The starting design is a nanobody directed at the inhibitor I9 domain of subtilisin-like protease 9 from Arthroderma otae.

Target: SYIVVMKGAVTEAEFKDHQVWASRIHRRSKRDGAADGLDGLKTTFDFQGFKAYCGTFDKESIERITRSSDVDYVEADRVVKM

Starting nanobody: EVQLQASGGGLVQAGGSLRLSCAASGRILRILIMAWFRQAPGKEREFVTAINWRRGTTSYTDSVKGRFTISRDNAKNTVYLEMNSLKPEDTAVYYCATVVLETDAVTGDGAMNLYWGQGTQVTVSS

The two are predicted to dock like this:
Amino acid sequence: SYIVVMKGAVTEAEFKDHQVWASRIHRRSKRDGAADGLDGLKTTFDFQGFKAYCGTFDKESIERITRSSDVDYVEADRVVKM
Amino acid sequence: EVQLQASGGGLVQAGGSLRLSCAASGRILRILIMAWFRQAPGKEREFVTAINWRRGTTSYTDSVKGRFTISRDNAKNTVYLEMNSLKPEDTAVYYCATVVLETDAVTGDGAMNLYWGQGTQVTVSS
């Protein structure tokens, strides 16, 4: 699970375009069998210029997302396993 | 659940200063952003300032630029608002807000949520 935080200059329209693009990356990875059991983009958040989303992505997909010019940083979600 | 405790409000003369603080507690994996909003009587709550927790980058509404400074203490999960050159129009209830990553107490899954504090009154007399 990962949290993707967008750069501060990213507009609402650019954020929506990024979400579409990230979802396409996931769909291709799932078609190839690399993302079995993963959901891709799950939840988005937009609070006064802070734009972020979380999701479950395979390693290759998240590496591609991290390289996007719109992404400030990505954090691995180290949630306590239950 | 996450709780926000805001303090430091009060009555001050125009031109004066106040410092507000807001501490987050509870089961928090990561703070993502902390912010201050304010609400004057008869008006809608408006954004004042925010700080990106990891980067330390800040944003301010135009009416407070140069007068207000947001800062953070990562170790204490606390945000501060230094308010200088206060004006009567700054009179409002000031609310802190946070976006956090937390663990759902029932499922154990991570969740990204927004929380609000109860607010602290700032009154600026002329």
């Amino acid at each position: 699970s990962y949290i993707v935080v967008m750069k501060g200059a990213v507009t609402e329209a650019e954020f929506k375009d990024h979400q579409v693009w990230a979802s396409r990356i996931h769909r291709r990875s799932k078609r190839d069998g690399a993302a079995d059991g993963l959901d891709g983009l799950k939840t988005t958040f937009d609070f006064q210029g802070f734009k972020a989303y979380c999701g479950t992505f395979d390693k290759e997909s998240i590496e591609r997302i991290t390289r996007s010019s719109d992404v400030d940083y990505v954090e691995a979600d180290r949630v306590v396993k239950m | 659940e996450v709780q926000l405790q805001a303090s430091g409000g009060g009555l001050v003369q125009a031109g004066g200063s106040l410092r507000l603080s807001c501490a987050a507690s509870g089961r928090i994996l990561r703070i993502l952003i902390m912010a201050w909003f304010r609400q004057a009587p008869g008006k809608e709550r408006e954004f004042v300032t925010a700080i990106n927790w990891r980067r330390g980058t800040t944003s301010y509404t135009d009416s407070v630029k140069g007068r207000f400074t947001i800062s953070r203490d990562n170790a204490k999960n606390t945000v501060y608002l230094e308010m200088n050159s206060l004006k009567p129009e700054d009179t409002a209830v000031y609310y802190c807000a946070t976006v956090v990553l937390e663990t759902d107490a029932v499922t154990g899954d991570g969740a990204m949520n927004l929380y609000w504090g109860q607010g602290t009154q700032v009154t600026v007399s002329s």

Each chain is numbered sequentially, without an antibody numbering scheme. All structures and effects on binding described here are computed rather than measured.

The nanobody covers the target's aromatic strand residues Phe45, Phe47 and Phe50 with Leu32, Ile33 and Ala35 of CDR1, framework Phe37, and Val99, Met112 and Leu114 of CDR3. Its Leu101 reaches target Ile3 and Asp77. Binder Arg30 and Arg54 form salt bridges with target Glu75, and binder Arg55 with target Asp72, although Arg30 also lies near the target's like-charged Arg78. Every replacement is made in the binder, on the best design so far, called the parent.

## Design 1

Ile33Pro/Ala97Pro/Gly110Trp is predicted to impair binding. In the parent, Ile33 rests on target Phe50, while Ala97 and Gly110 only graze target Phe47 and Asp77. The variant has no reliable pose. Prolines remove backbone hydrogen-bond donors and might distort the nanobody's strands, but no replacement is tested alone.

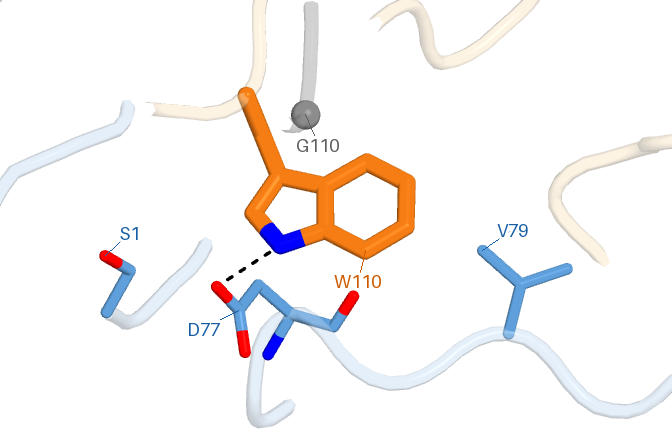
Gly110Trp near target Ser1, Asp77 and Val79, with the old residue gray, the new orange and the target blue. Only one of the repeated predictions is pictured each time, with dashes for its possible hydrogen bonds; only those that persist from model to model count as bonds in the text.

## Design 2

Arg30Gly/Leu101Val leaves predicted binding about the same. Glycine gives up the salt bridge to target Glu75 and a hydrogen bond to the Ala76 backbone, while valine keeps target Ile3 but loses Asp77. Relief from repulsion by target Arg78 may offset these losses.

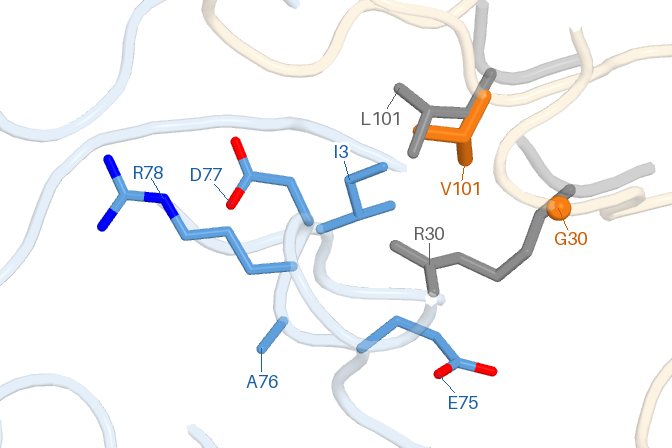
Arg30Gly/Leu101Val with target Ile3, Glu75, Ala76, Asp77 and Arg78.

## Design 3

With Arg30Gly/Gly108Leu, the nanobody is expected to be a weaker binder, and its placement is uncertain. Since Gly30 is tolerated in design 2, suspicion falls on Leu108. The glycine it replaces has no stable target contact, so contacts offer no explanation.

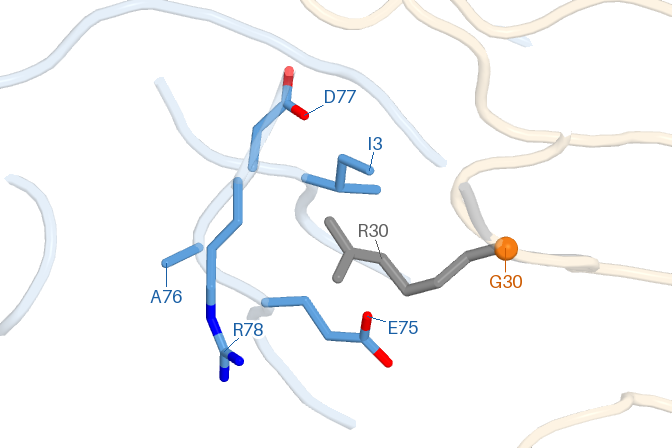
Arg30Gly laid onto the parent's pose, near target Glu75, Ala76 and Arg78.

## Design 4

Arg54Glu/Leu101Phe/Leu114His is predicted to impair binding. No dependable pose emerges, but the parent suggests liabilities. Glu54 would put a negative charge beside target Glu75, and His114 a polar ring against target Phe45 and Phe47. Phe101 adds bulk near target Ile3.

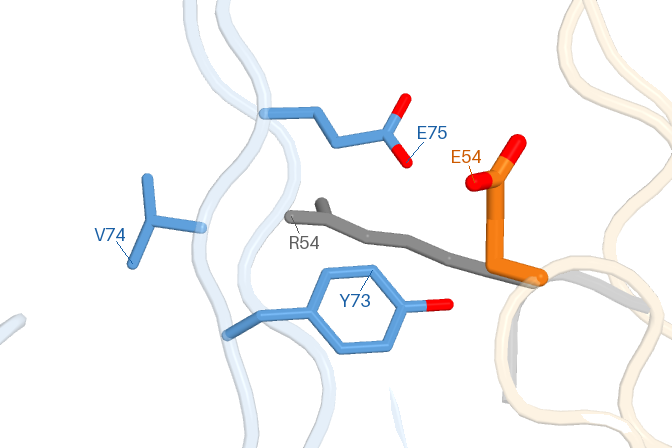
Arg54Glu laid onto the parent's pose, near target Tyr73, Val74 and Glu75.

## Design 5

Ile33Val/Arg54Glu/Val99Trp is expected to give a weaker binder, again without a trustworthy pose. Valine only trims the side chain facing target Phe50. The charge reversal at 54 and possible crowding of target Phe45 and Phe47 by Trp99 are likelier causes.

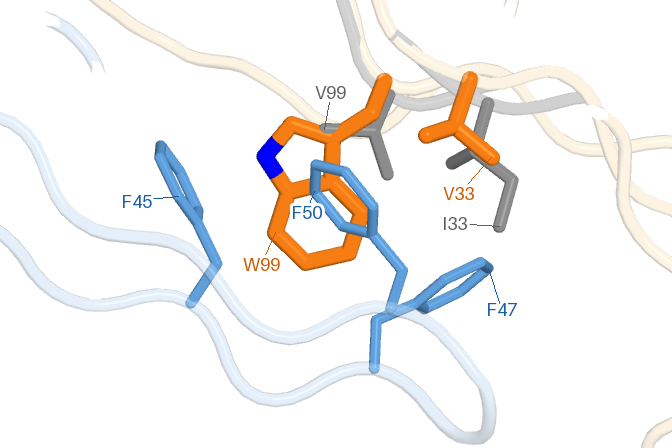
Val99Trp and Ile33Val with target Phe45, Phe47 and Phe50.

## Design 6

Arg54Lys/Val99Glu/Gly110Asp is predicted to impair binding severely. Lysine preserves the charge at 54, but Glu99 would bury a carboxylate against the target's phenylalanines, and Asp110 would approach target Asp77. With no credible pose, these remain inferences from the parent.

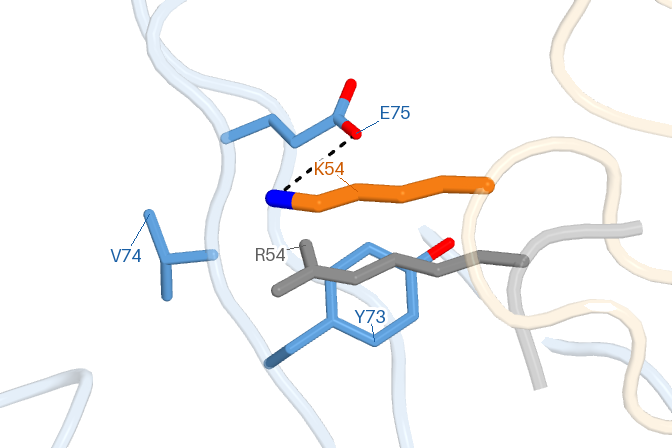
Arg54Lys with target Tyr73, Val74 and Glu75.

## Design 7

Arg27Lys/Ile33Thr/Gly108Lys is expected to bind about as well as the parent. Position 27 still has no lasting target contact, Thr33 retains target Phe50, and Lys108 brushes target Val80. Binder Phe37 loses target Gln48. A smaller branched residue thus seems acceptable at 33, and bulk alone at 108 does not explain design 3.

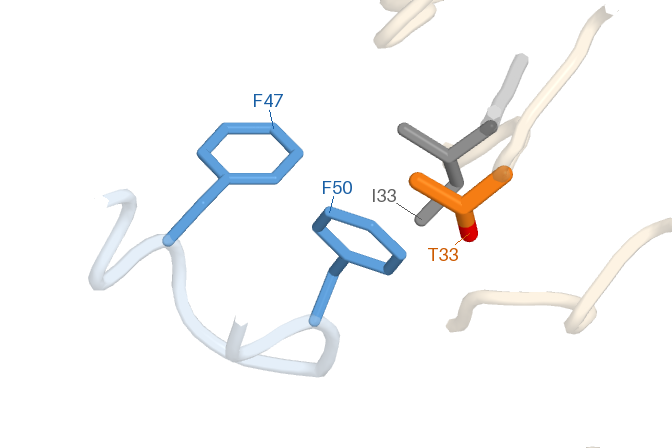
Ile33Thr with target Phe47 and Phe50.

## Design 8

Leu32Asp/Gly110Trp is predicted to improve binding and becomes the parent. In a shifted pose, Asp32 trades leucine's contact with target Phe50 for a salt bridge to Arg78. Where glycine offered almost nothing, Trp110 lies against target Ile3, Phe45, Cys54, Asp77 and Arg78 and hydrogen-bonds to Ser1. Binder Ser59 also gains a hydrogen bond to the target's Gln48 backbone.

Both the charge pairing and the buried indole plausibly help. Because design 1 also carries Trp110, its prolines now look the likelier obstacle there.

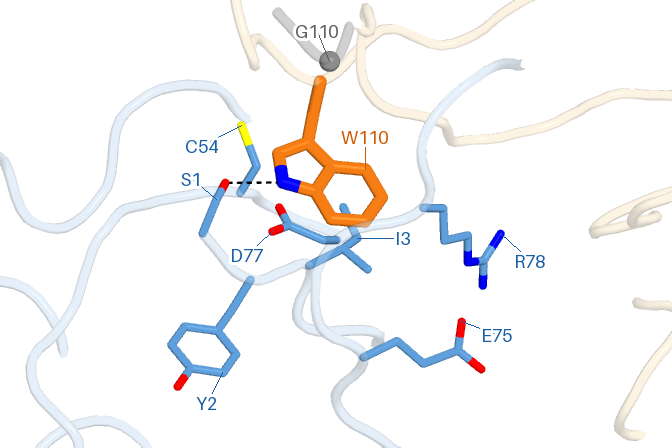
Gly110Trp with target Ser1, Ile3, Cys54, Asp77 and Arg78.

## Design 9

Ser59Gln/Val99Phe/Glu102Trp is expected to be a much weaker binder, and cannot be placed with confidence. All three replacements enlarge interface residues: Ser59 bonds to the target's Gln48 backbone, Val99 meets target Phe47, and Glu102 meets target Val80. Crowding is plausible, particularly at 99, where every larger residue tried accompanies a loss.

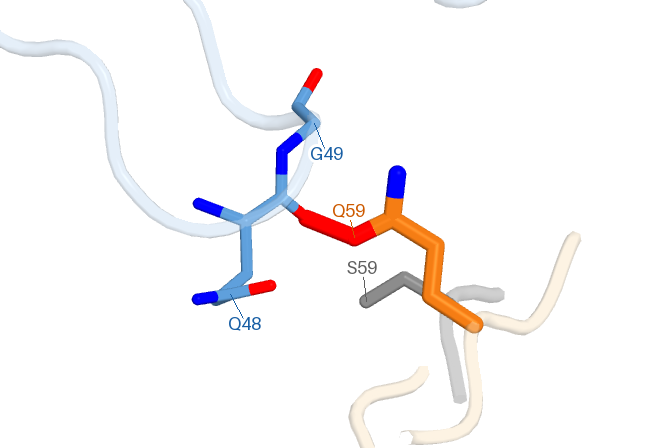
Ser59Gln with target Gln48 and Gly49.

## Design 10

Arg54Ile/Trp110Phe/Ala111Val is predicted to impair binding, leaving the pose unresolved. Isoleucine cannot form a salt bridge with target Glu75, and phenylalanine lacks both the breadth and the hydrogen-bond donor of tryptophan. Val111 adds bulk where alanine skims target Phe45. Their contributions cannot be separated.

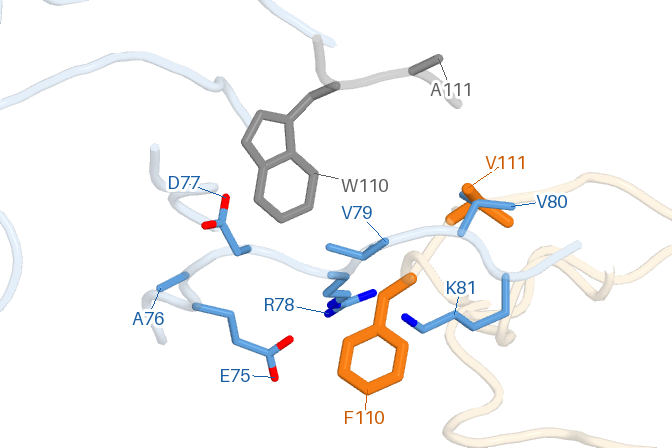
Trp110Phe/Ala111Val laid onto the parent's pose, with target residues Glu75 to Lys81.

## Design 11

Predicted binding is essentially unchanged by Asp32Gln/Ala50Phe/Met112Ile. The pose shifts, and Gln32 exchanges the salt bridge with target Arg78 for contact with Ile3 and Phe50. Binder Phe50 reaches target Gln48, and Ile112 spreads over target Ile3, Phe45 and Ala52 to Cys54. The added packing may balance the loss of the salt bridge and of binder Ser59's hydrogen bond.

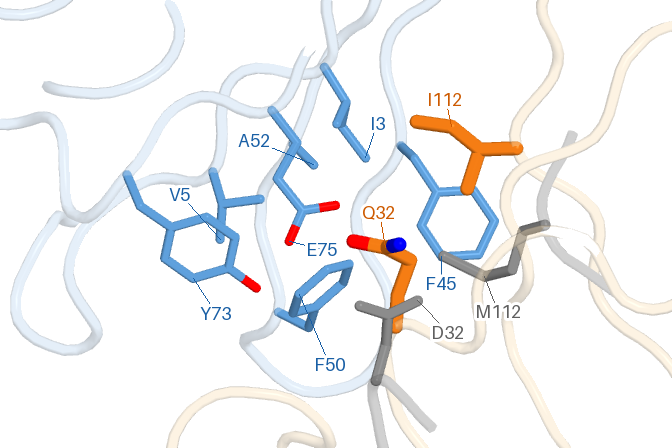
Met112Ile and Asp32Gln with target Ile3, Phe45, Phe50, Ala52 and Glu75.

## Design 12

Asp32Gln/Ser59Tyr is expected to be a weaker binder. The salt bridge to target Arg78 and the hydrogen bond to its Gln48 backbone again disappear as the pose moves. This time little seems to compensate: both new side chains make only glancing contact, and binder Leu101 loses target Phe45 and Phe50.

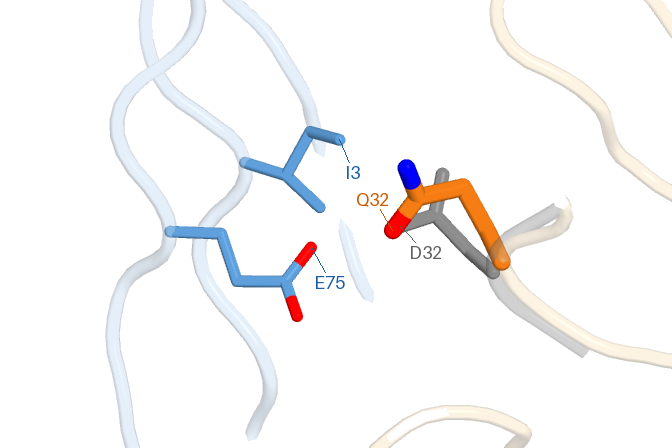
Asp32Gln near target Ile3 and Glu75, with the parent laid onto the new pose.

## Design 13

Ile33Val/Arg55Gly/Thr103Ile is expected to be a stronger binder and is carried forward. Val33 keeps target Phe47 and Phe50. Gly55 surrenders the salt bridge to target Asp72, and Ile103 loses threonine's hydrogen bond to the Val79 backbone, only lightly touching target Asp77, Arg78 and Val80. Binder Arg54 also loses its salt bridge.

These changes do not explain the gain. It may arise elsewhere, as binder Asp32 now meets target Phe50 and hydrogen-bonds to Tyr73, and binder Thr57 reaches target Gly8.

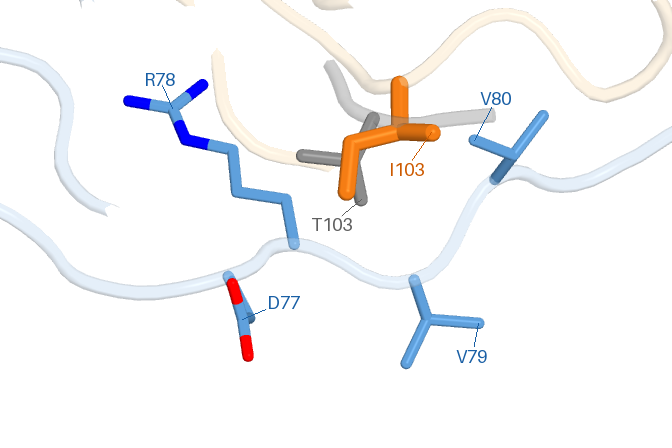
Thr103Ile with target Asp77, Arg78, Val79 and Val80.

## Design 14

Ala50Ser/Asn52Thr/Ile103Leu has no clear predicted effect on binding. Ser50 remains marginal near target Phe47, Thr52 keeps asparagine's contact with target Phe50, and Leu103 settles against target Val80. Such modest changes in size appear to be accommodated.

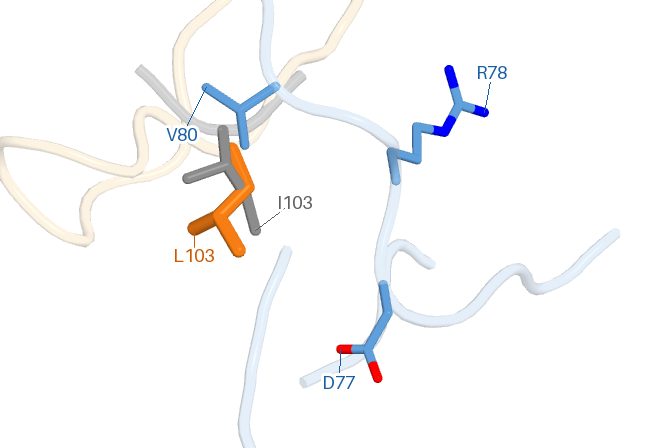
Ile103Leu with target Asp77, Arg78 and Val80.

## Design 15

Arg30Tyr/Val33Ile/Glu102Leu is predicted to improve binding and becomes the new parent. Tyr30 abandons the salt bridge to target Glu75 and lies against Arg78, a good partner for an uncharged aromatic ring. The restored Ile33 adds target Phe45 to Phe47 and Phe50. Leu102 contacts target Arg78 and Val80, where glutamate had no persistent partner in the parent.

The pose shifts, with binder Arg54 regaining its salt bridge to target Glu75 and Asn52 replacing Asp32 as hydrogen-bond partner of target Tyr73. The benefit may be shared among these changes.

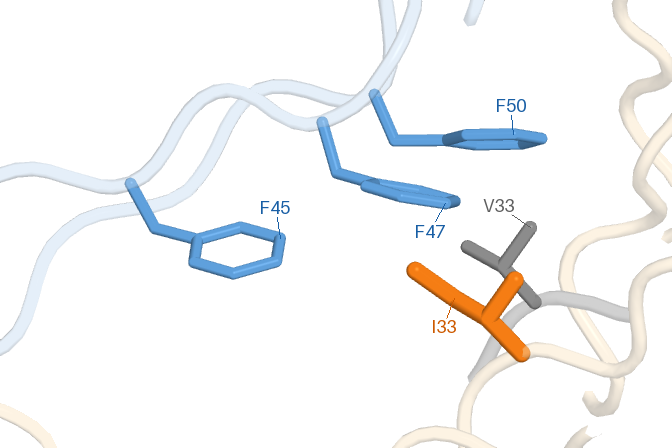
Val33Ile with target Phe45, Phe47 and Phe50.

## Design 16

Tyr30Arg/Asp109Gly is predicted to impair binding. Arg30 recovers the salt bridge to target Glu75 but presses against the positive Arg78. Position 109 is in slight contact with target Thr43 either way. Repulsion at 30 is the more visible cause, although glycine could also loosen CDR3.

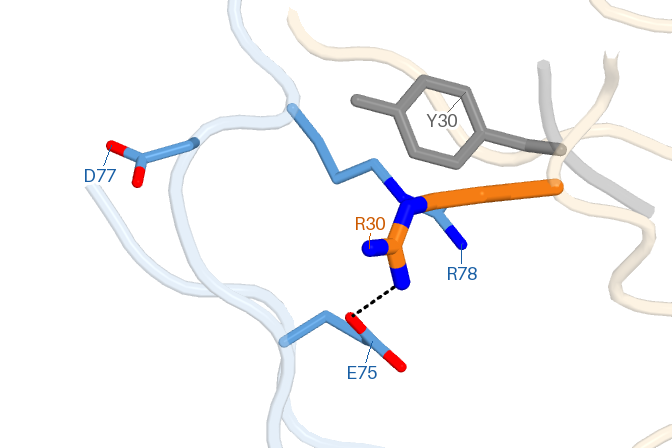
Tyr30Arg with target Glu75, Asp77 and Arg78.

## Design 17

Asn52Gln/Leu102Ile/Ala105Phe is expected to bind much like the parent. In a shifted pose, Gln52 loses the hydrogen bond to target Tyr73, and Ile102 keeps target Val80 but not Arg78. Phe105 reaches target Met82, giving up Lys81 and alanine's backbone pairing with Val80. Binder Asp32 resumes bonding to target Tyr73, which may compensate.

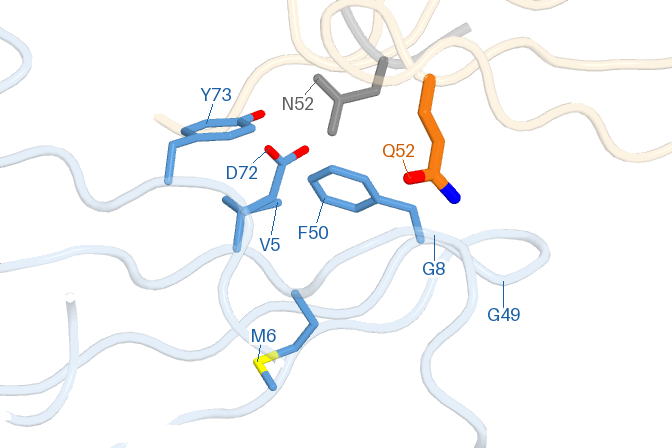
Asn52Gln with target Val5, Phe50, Asp72 and Tyr73.

## The final design and the target's preferences

Design 15 is the best overall, differing from the start by Arg30Tyr/Leu32Asp/Arg55Gly/Glu102Leu/Thr103Ile/Gly110Trp. It is expected to be a much stronger binder than the starting nanobody, though its modelled interface is only moderately certain.

Final nanobody: EVQLQASGGGLVQAGGSLRLSCAASGRILYIDIMAWFRQAPGKEREFVTAINWRGGTTSYTDSVKGRFTISRDNAKNTVYLEMNSLKPEDTAVYYCATVVLLIDAVTGDWAMNLYWGQGTQVTVSS

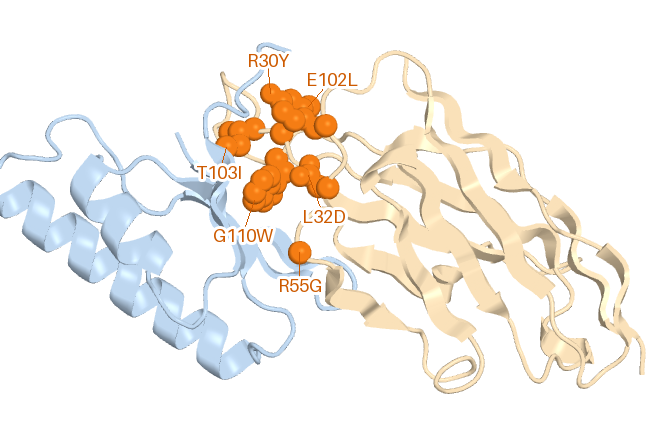
The final complex, with the target pale blue, the binder pale orange and side chains differing from the start as orange spheres.

The predictions favor hydrophobic cover for target Ile3, Phe45, Phe47 and Phe50, supplied by Ile33, Leu101, Trp110 and framework Phe37 and Phe47. A broad aromatic residue suits 110, while 33 accepts smaller branched ones. In CDR3, aliphatic residues suit 102 and 103, and the backbones of 101, 103 and 105 hydrogen-bond to the target's Arg78 to Val80 segment.

Around this core, the predictions favor Tyr30 and Asp32 facing target Arg78, Arg54 against target Tyr73 and Glu75, and a small hydrogen-bonding residue at 59 beside target Gln48. The salt bridge from 55 to target Asp72 appears dispensable. With the caveat that replacements always come in groups, the predictions argue against arginine at 30, removing arginine at 54, bulky or charged residues at 99, acidic residues facing target Glu75 or Asp77, and prolines at 33 and 97.